Antibody Fv variants against ribosomal protein uL23

The target is bacterial large ribosomal subunit protein uL23: MAELKGVYEHIRAPLVTEKATKLNAQNKYAFWVEKRSNKIEIKKAIEAVYKVKVTSINIINMKGKSKRLRWGQEGRKSSWKKAFVTLKEGDQIKIT

The starting Fv, numbered sequentially along each chain: VH: QVQLVQSGAEVKKPGASVKVSCKASGYTFTFYYINWVRQATGQGLEWMGWMNPYYGITGYAQKFQGRVTMTRNTSISTAYMELSSLRSEDTAVYYCARLYYDEDDPYFFYLDVWGQGTTVTVSS VL: QSVLTQPPSVSAAPGQKVTISCSGSSSNIGKYEVYWYQQLPGTAPKLLIYSNDERPSGIPDRFSGSKSGTSATLGITGLQTGDEADYYCGTPDFSRGARVVFGGGTKLTVL

Computed backbone of the complex, before any changes:
């Protein structure tokens, strides 16, 4: 019970785009995760939510897209974090 | 043409269940979350939950946890929302909507295509 | 009860300008982009503004959006009678799992 209270502070949503779902054949899953979360926090959160064992995590820090501001100045949307998670052989996020 | 077409109106008695369907066309069904949103007469929009069609994983608003079940049949590109233990306050128009997500910019997390709505009336 | 606060109604004459506010918190508008929906009488909502200030194809530039801090604003200039509708703001809020939150809606009357 208390173990799950903070889990959504670290994982936002699994990514389901065509690119992300192709990784499922390699037992890899893509997630949008909280920007300040580290690999250990993400691993624990995914294992708790999906009842799987994570063997590796690769983090990609994504720059936000460029955005035009007034007077031709450029801004940038907020950065975000993508995690690629490899599960233990035999484990999978259930598909129903 | 991206389109969501919902099942027809339902009239139910208190305590019954209702299952509303939402058929998608014009895009790859499994690549976009389906959300369910309801609106009582003269009231605002109330988010009920979302369902990931590829994985079948759901997230429900706390208010509906335990009464709502969101499912899909990927072979016919159709999402379902079932609401049980109906009460008179569940009388509303129920919408399905596609949640847009750009893999390179997740801050585009918005409902870009809506179904036409399904009226559910709960009366004794 | 709505998580985001909007005025219940606004009105203005044809040709005038109106703004509709949307007030949230650090867990939603303060972190994420805001979108706006127009709901004409008897119809499903339609996306009007996304990414705070972007317009989908087919939405005229007299509709505009902005965001500052934990608040967002929809602006409508050159009001037309066909703009009479309910307007809703929405944004993600992941404070208790993934979810979408809406404002209570604002009824626009063109007098």
């Amino acid at each position: 019970m208390a173990e799950l209270k903070g889990v959504y502070e670290h994982i936002r949503a699994p990514l389901v785009t065509e690119k992300a779902t192709k990784l499922n054949a390699q037992n890899k899953y893509a997630f949008w995760v909280e920007k300040r979360s580290n690999k250990i926090e993400i691993k624990k959160a995914i294992e708790a939510v999906y009842k799987v064992k994570v063997t590796s995590i690769n983090i990609i820090n994504m720059k936000g897209k460029s955005k035009r501001l007034r007077w031709g100045q450029e801004g940038r949307k907020s950065s975000w974090k993508k995690a690629f998670v490899t599960l233990k052989e035999g484990d999978q996020i259930k598909i129903t | 043409q991206v389109q969501l077409v919902q099942s027809g109106a339902e009239v139910k008695k208190p305590g019954a269940s209702v299952k509303v369907s939402c058929k998608a066309s014009g895009y790859t069904f499994t690549f976009y979350y389906i959300n369910w949103v309801r609106q009582a007469t003269g009231q605002g929009l109330e988010w009920m939950g979302w369902m990931n069609p590829y994985y079948g994983i759901t997230g429900y608003a706390q208010k509906f946890q335990g009464r709502v079940t969101m499912t899909r049949n990927t072979s016919i590109s159709t999402a379902y929302m079932e609401l049980s233990s109906l009460r008179s306050e569940d009388t509303a128009v129920y919408y399905c909507a596609r949640l847009y997500y750009d893999e390179d910019d997740p801050y585009f997390f918005y409902l870009d295509v809506w179904g036409q709505g399904t009226t559910v009336t709960v009366s004794s | 009860q709505s998580v985001l606060t909007q005025p219940p109604s606004v009105s203005a004459a044809p040709g005038q300008k109106v703004t509709i506010s949307c007030s949230g918190s650090s867990s939603n508008i303060g972190k994420y982009e805001v979108y706006w929906y127009q709901q004409l009488p008897g119809t499903a909502p339609k996306l009007l503004i996304y990414s705070n200030d972007e317009r989908p194809s087919g939405i005229p530039d007299r509709f505009s959006g902005s965001k500052s801090g934990t608040s967002a604003t929809l602006g409508i200039t050159g009001l037309q009678t066909g703009d009479e509708a309910d307007y809703y703001c929405g944004t993600p809020d992941f404070s208790r799992g993934a979810r979408v939150v809406f404002g209570g809606g604002t009824k626009l009357t063109v007098l």

All structures and binding effects here come from computation, not from measurement.

According to the structural model, changing light-chain Tyr32 to Arg and Phe94 to Leu decreases binding relative to the start. Both original rings lie against target Trp32, and Phe94 also meets target Arg12. The variant cannot be placed reliably, so lost packing and repulsion from that arginine are only plausible causes, and neither mutation can be blamed alone.

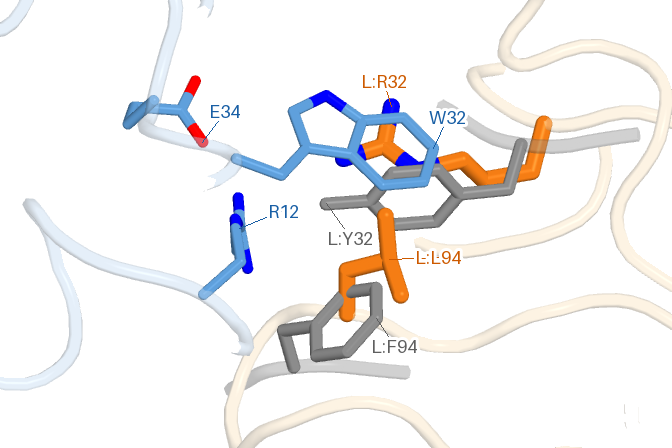
Light-chain Tyr32 to Arg and Phe94 to Leu, with old side chains gray, new ones orange, and target Arg12, Trp32 and Glu34 blue. These views use one predicted model apiece and draw its polar contacts as dashes; a bond that most other predictions lack is treated as absent in the text.

If heavy-chain Phe109 is mutated to Tyr, the Fv is predicted to bind less strongly. This CDR-H3 ring also rests on target Trp32. The added hydroxyl may be costly to bury, though the variant's structure is too uncertain to show that.

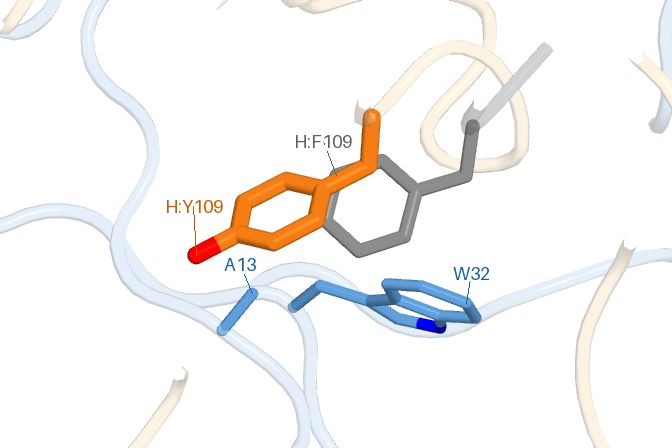
Heavy-chain Phe109 to Tyr, beside target Ala13 and Trp32.

With heavy-chain Phe31 changed to Asp, the computed affinity moves downward. The CDR-H1 phenylalanine covers target Thr17 and Glu18. Aspartate's contacts are uncertain, but it offers less packing surface and could repel the glutamate.

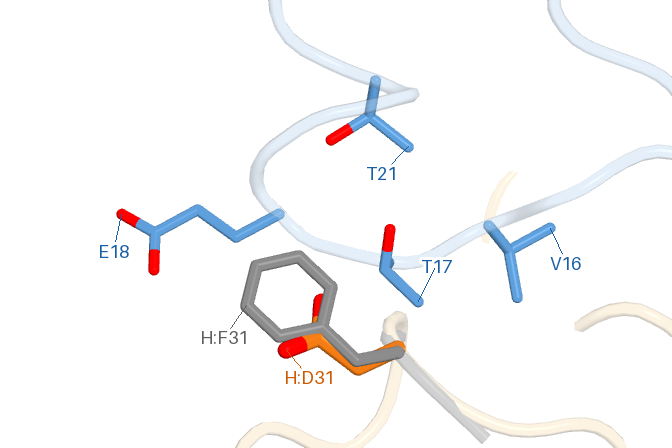
Heavy-chain Phe31 to Asp, overlaid on the earlier design's pose near target Thr17 and Glu18.

Heavy-chain Phe31 to Ile with light-chain Val100 to Ile is a predicted regression from the running best, still the starting Fv. Light-chain Val100 has no consistent target contact, and no dependable binding geometry emerges. Target Thr17 and Glu18 may prefer a flat ring to a branched chain, although the second mutation clouds that reading.

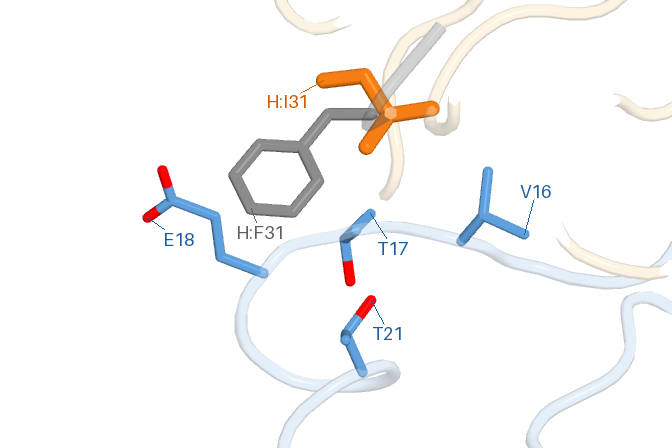
Heavy-chain Phe31 to Ile, near target Val16, Thr17 and Glu18.

For the light-chain Tyr32 to Asp variant, predicted binding improves, and it becomes the running best. This CDR-L1 position trades packing against target Trp32 for a salt bridge with target Arg12. Charge pairing is the likely benefit, which also fits the poorer variant carrying arginine here. Elsewhere, heavy-chain Tyr55 reaches target Ile93 and heavy-chain Phe108 reaches target Ala13, while heavy-chain Phe109 leaves target Trp32.

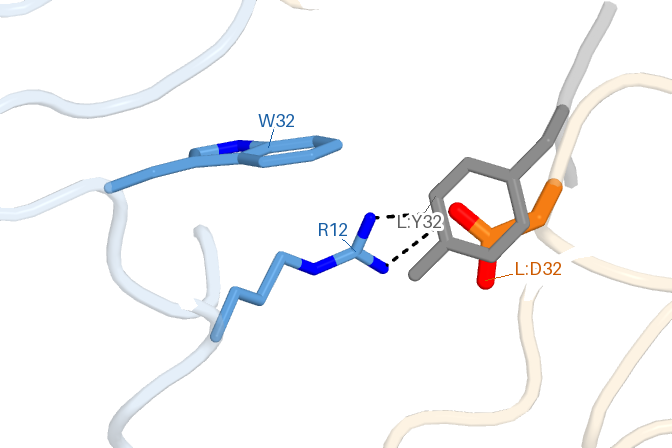
Light-chain Tyr32 to Asp, with target Arg12 and Trp32.

In the model, heavy-chain Tyr55 to Val greatly decreases binding. The CDR-H2 tyrosine sits among target Val16, Asn24, Tyr29, Ile93 and Ile95, and hydrogen-bonds to the asparagine. The variant has no trustworthy placement, but valine lacks the hydroxyl and is probably too short to fill this site.

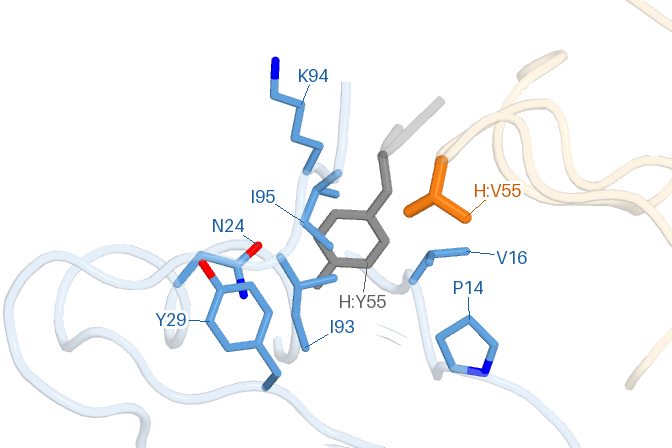
Heavy-chain Tyr55 to Val, among target Val16, Asn24, Tyr29, Ile93 and Ile95.

If heavy-chain Asn52 is changed to Leu and light-chain Ala98 to Leu, the Fv is expected to bind more strongly, and both mutations carry forward. The asparagine only grazes target Pro14 and Val16, whereas leucine settles against both. Light-chain position 98 stays at the fringe, near target Arg12. Neighbours adjust too, with heavy-chain Phe31 gaining contact with target Val16 as heavy-chain Tyr33 loses it. A better hydrophobic match at heavy-chain position 52 is a reasonable explanation, but no variant isolates it.

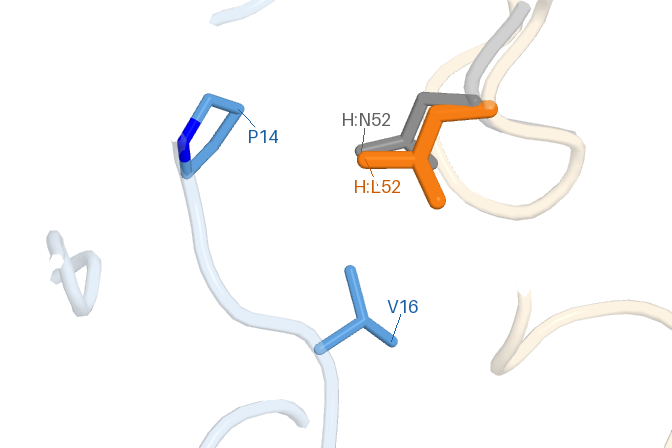
Heavy-chain Asn52 to Leu, beside target Pro14 and Val16.

Under heavy-chain Asp104 to Ile and light-chain Arg96 to Ile, the modelled affinity hardly moves, so neither is kept. Heavy-chain Ile104 retains the backbone hydrogen bond to target Trp80 and adds packing against target Lys65, with no evident net benefit. Light-chain position 96 merely brushes target Tyr8 either way.

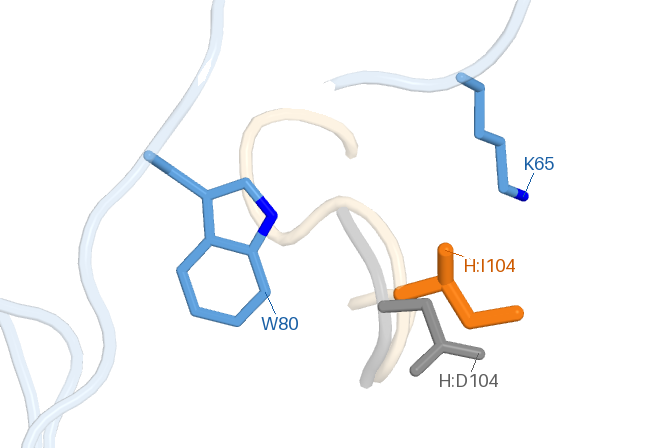
Heavy-chain Asp104 to Ile, with target Lys65 and Trp80.

Light-chain Phe94 to Gln is a large predicted regression from the running best. The CDR-L3 ring lies against target Arg12 and Trp32, while glutamine scarcely reaches the arginine. Several heavy-chain packing contacts also disappear, and a new hydrogen bond from heavy-chain Tyr107 to the target Ser79 backbone does not compensate. This patch appears to need a broad nonpolar face.

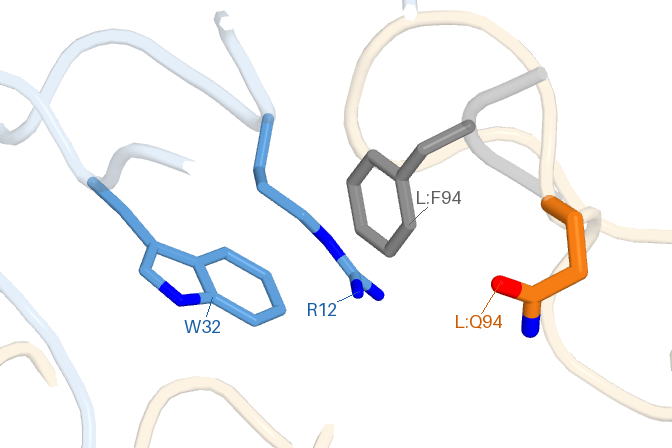
Light-chain Phe94 to Gln, beside target Arg12 and Trp32.

For the heavy-chain Phe109 to Val variant, computed binding deteriorates. In the running best the ring is back against target Trp32, which valine hardly reaches. Together with the tyrosine result, this suggests a need for both reach and a nonpolar tip.

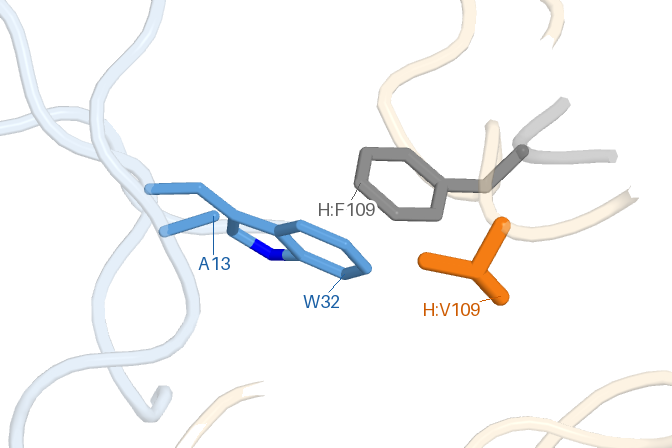
Heavy-chain Phe109 to Val, near target Ala13 and Trp32.

According to the model, heavy-chain Asp102 to Lys leaves binding about the same, and it is not adopted. The salt bridge to target Lys65 goes, and the new lysine finds no regular partner. Tolerance of a charge reversal suggests that this bridge contributes little, as is common when water competes for the charges.

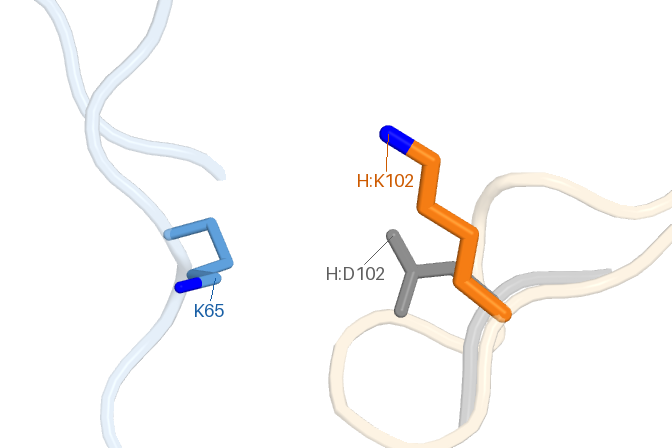
Heavy-chain Asp102 to Lys, with target Lys65.

If heavy-chain Phe109 to Tyr is combined with light-chain Gly97 to Leu, the Fv is predicted to bind far less strongly. Tyrosine still meets target Trp32, and leucine presses against target Tyr8, Ile11 and Arg12, where glycine only skimmed Tyr8. However, heavy-chain Ile57 loses target Ile93, and light-chain Lys31 loses a salt bridge to target Glu34. Replacing a flexible glycine may strain CDR-L3, but the tyrosine was unfavorable alone, so the blame cannot be divided.

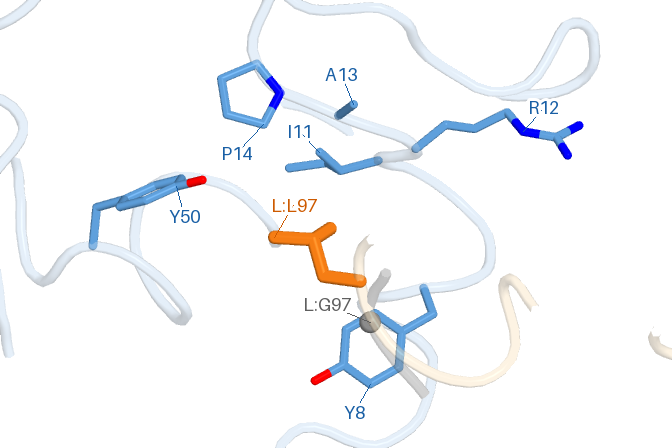
Light-chain Gly97 to Leu, near target Tyr8, Ile11 and Arg12.

With heavy-chain Asp105 changed to Thr, the predicted affinity stays roughly level, and the running best stands. Aspartate lies against target Lys65 and Lys77, while threonine only grazes target Trp80. New packing of heavy-chain Phe109 against target Ala13 and Leu15 may offset the loss.

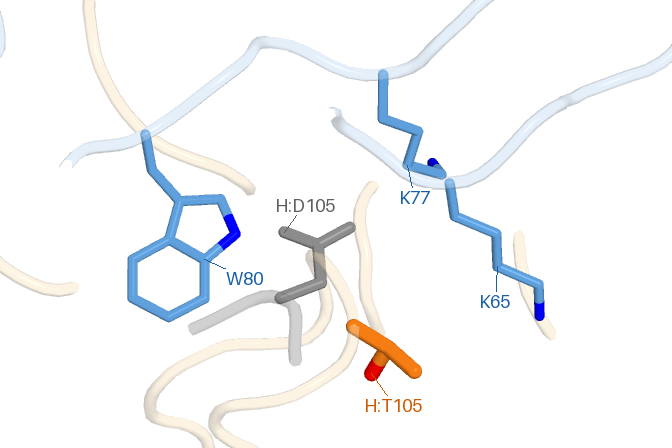
Heavy-chain Asp105 to Thr, with target Lys65, Lys77 and Trp80.

Heavy-chain Tyr55 to Val, now in the background containing heavy-chain Leu52, is a computed regression. Tyrosine's packing against target Val16, Tyr29 and Ile93 and its hydrogen bond to target Asn24 give way to glancing contacts with target Ile93, Lys94 and Ile95. The drop is smaller than before, but again suggests that valine is too short.

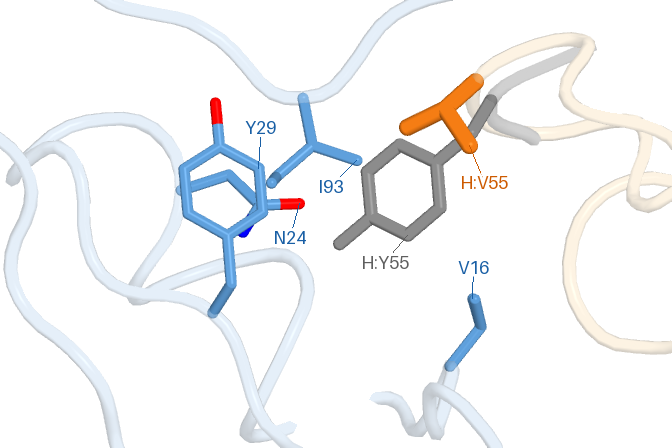
Heavy-chain Tyr55 to Val, with target Val16, Asn24, Tyr29 and Ile93.

For the heavy-chain Ile57 to Leu variant, modelled binding persists essentially unchanged, so isoleucine stays. Both side chains touch target Ile93, with leucine exchanging target Lys94 for Tyr50. Either aliphatic shape seems adequate here.

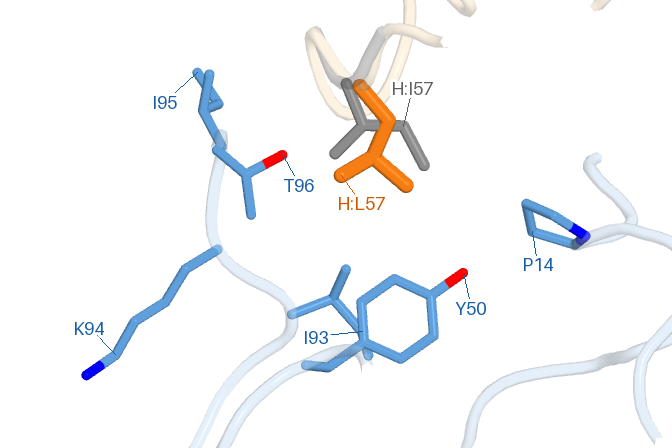
Heavy-chain Ile57 to Leu, near target Tyr50, Ile93 and Lys94.

The model indicates that heavy-chain Tyr54 to Phe together with heavy-chain Phe109 to Tyr decreases binding. Phe54 keeps target Val16 and Thr21 and adds Asn24, while Tyr109 keeps target Trp32 and adds Ala13. These contacts do not explain the decline, although every variant carrying heavy-chain Tyr109 has fared worse.

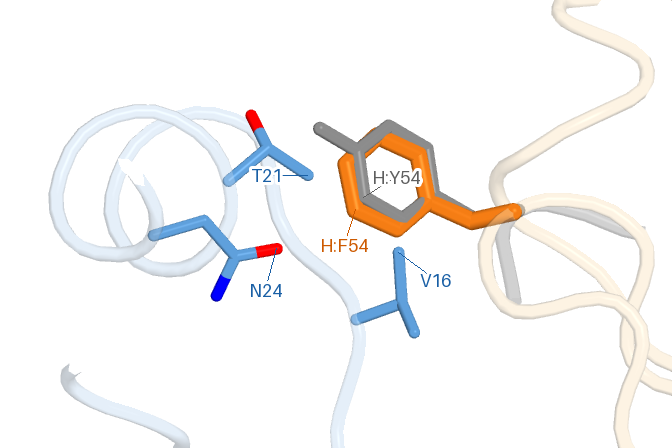
Heavy-chain Tyr54 to Phe, beside target Val16, Thr21 and Asn24.

If heavy-chain Phe108 is mutated to Ala, the Fv is expected to bind more strongly, making this the running best. Alanine gives up most of the ring's contact with target Lys77. Meanwhile, heavy-chain Tyr107 gains a hydrogen bond to the target Ser79 backbone, and heavy-chain Asp104 loses its backbone bond to target Trp80. Less bulk may let CDR-H3 settle better. The new bond alone is an unlikely explanation, since it also appears in variants that do not improve.

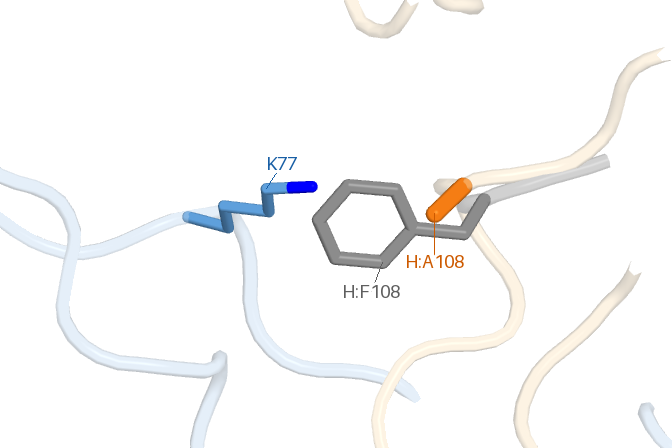
Heavy-chain Phe108 to Ala, with target Lys77.

Under heavy-chain Glu103 to Leu, the computed affinity barely shifts, and glutamate is retained. Its hydrogen bond to target Thr17 and salt bridge to target Lys82 disappear, while leucine rests against target Val16 and Thr17. Polar and nonpolar contacts seem to trade about evenly.

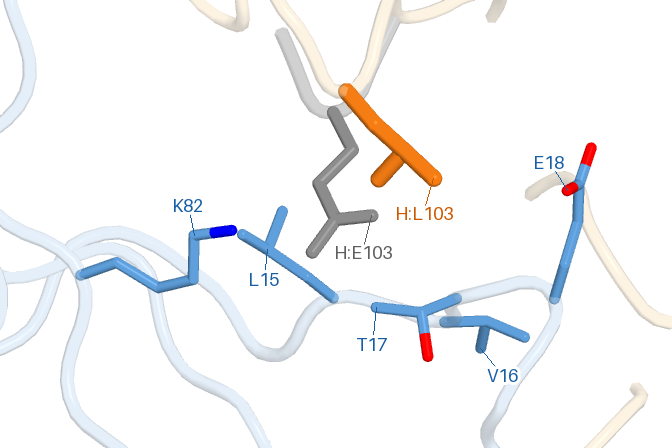
Heavy-chain Glu103 to Leu, near target Val16, Thr17 and Lys82.

The best design overall carries heavy-chain Asn52 to Leu and Phe108 to Ala, plus light-chain Tyr32 to Asp and Ala98 to Leu. It is predicted to bind far better than the start, with a confidently modelled interface.

Its sequence: VH: QVQLVQSGAEVKKPGASVKVSCKASGYTFTFYYINWVRQATGQGLEWMGWMLPYYGITGYAQKFQGRVTMTRNTSISTAYMELSSLRSEDTAVYYCARLYYDEDDPYAFYLDVWGQGTTVTVSS VL: QSVLTQPPSVSAAPGQKVTISCSGSSSNIGKDEVYWYQQLPGTAPKLLIYSNDERPSGIPDRFSGSKSGTSATLGITGLQTGDEADYYCGTPDFSRGLRVVFGGGTKLTVL

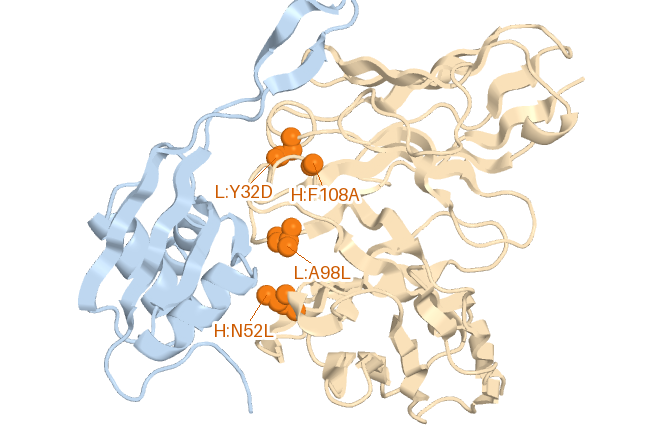
The whole final complex, with the target pale blue, the Fv pale orange, and side chains that differ from the start as orange spheres.

Against this target, the predictions favor aromatic side chains at a few key positions: heavy-chain Tyr55 among target Val16, Asn24 and Tyr29, light-chain Phe94 against target Arg12 and Trp32, and heavy-chain Phe31 over target Thr17 and Glu18. They also prefer phenylalanine at heavy-chain 109, although its contact with target Trp32 comes and goes. Around these, they favor an acid at light-chain 32 to pair with target Arg12, a small residue at heavy-chain 108, and probably leucine at heavy-chain 52 against target Pro14 and Val16. The acids at heavy-chain 102 to 105 each tolerate the replacement tried. The changes to avoid, on these predictions, are swapping the key rings for smaller or polar side chains, adding a hydroxyl at heavy-chain 109, and possibly adding bulk at light-chain Gly97.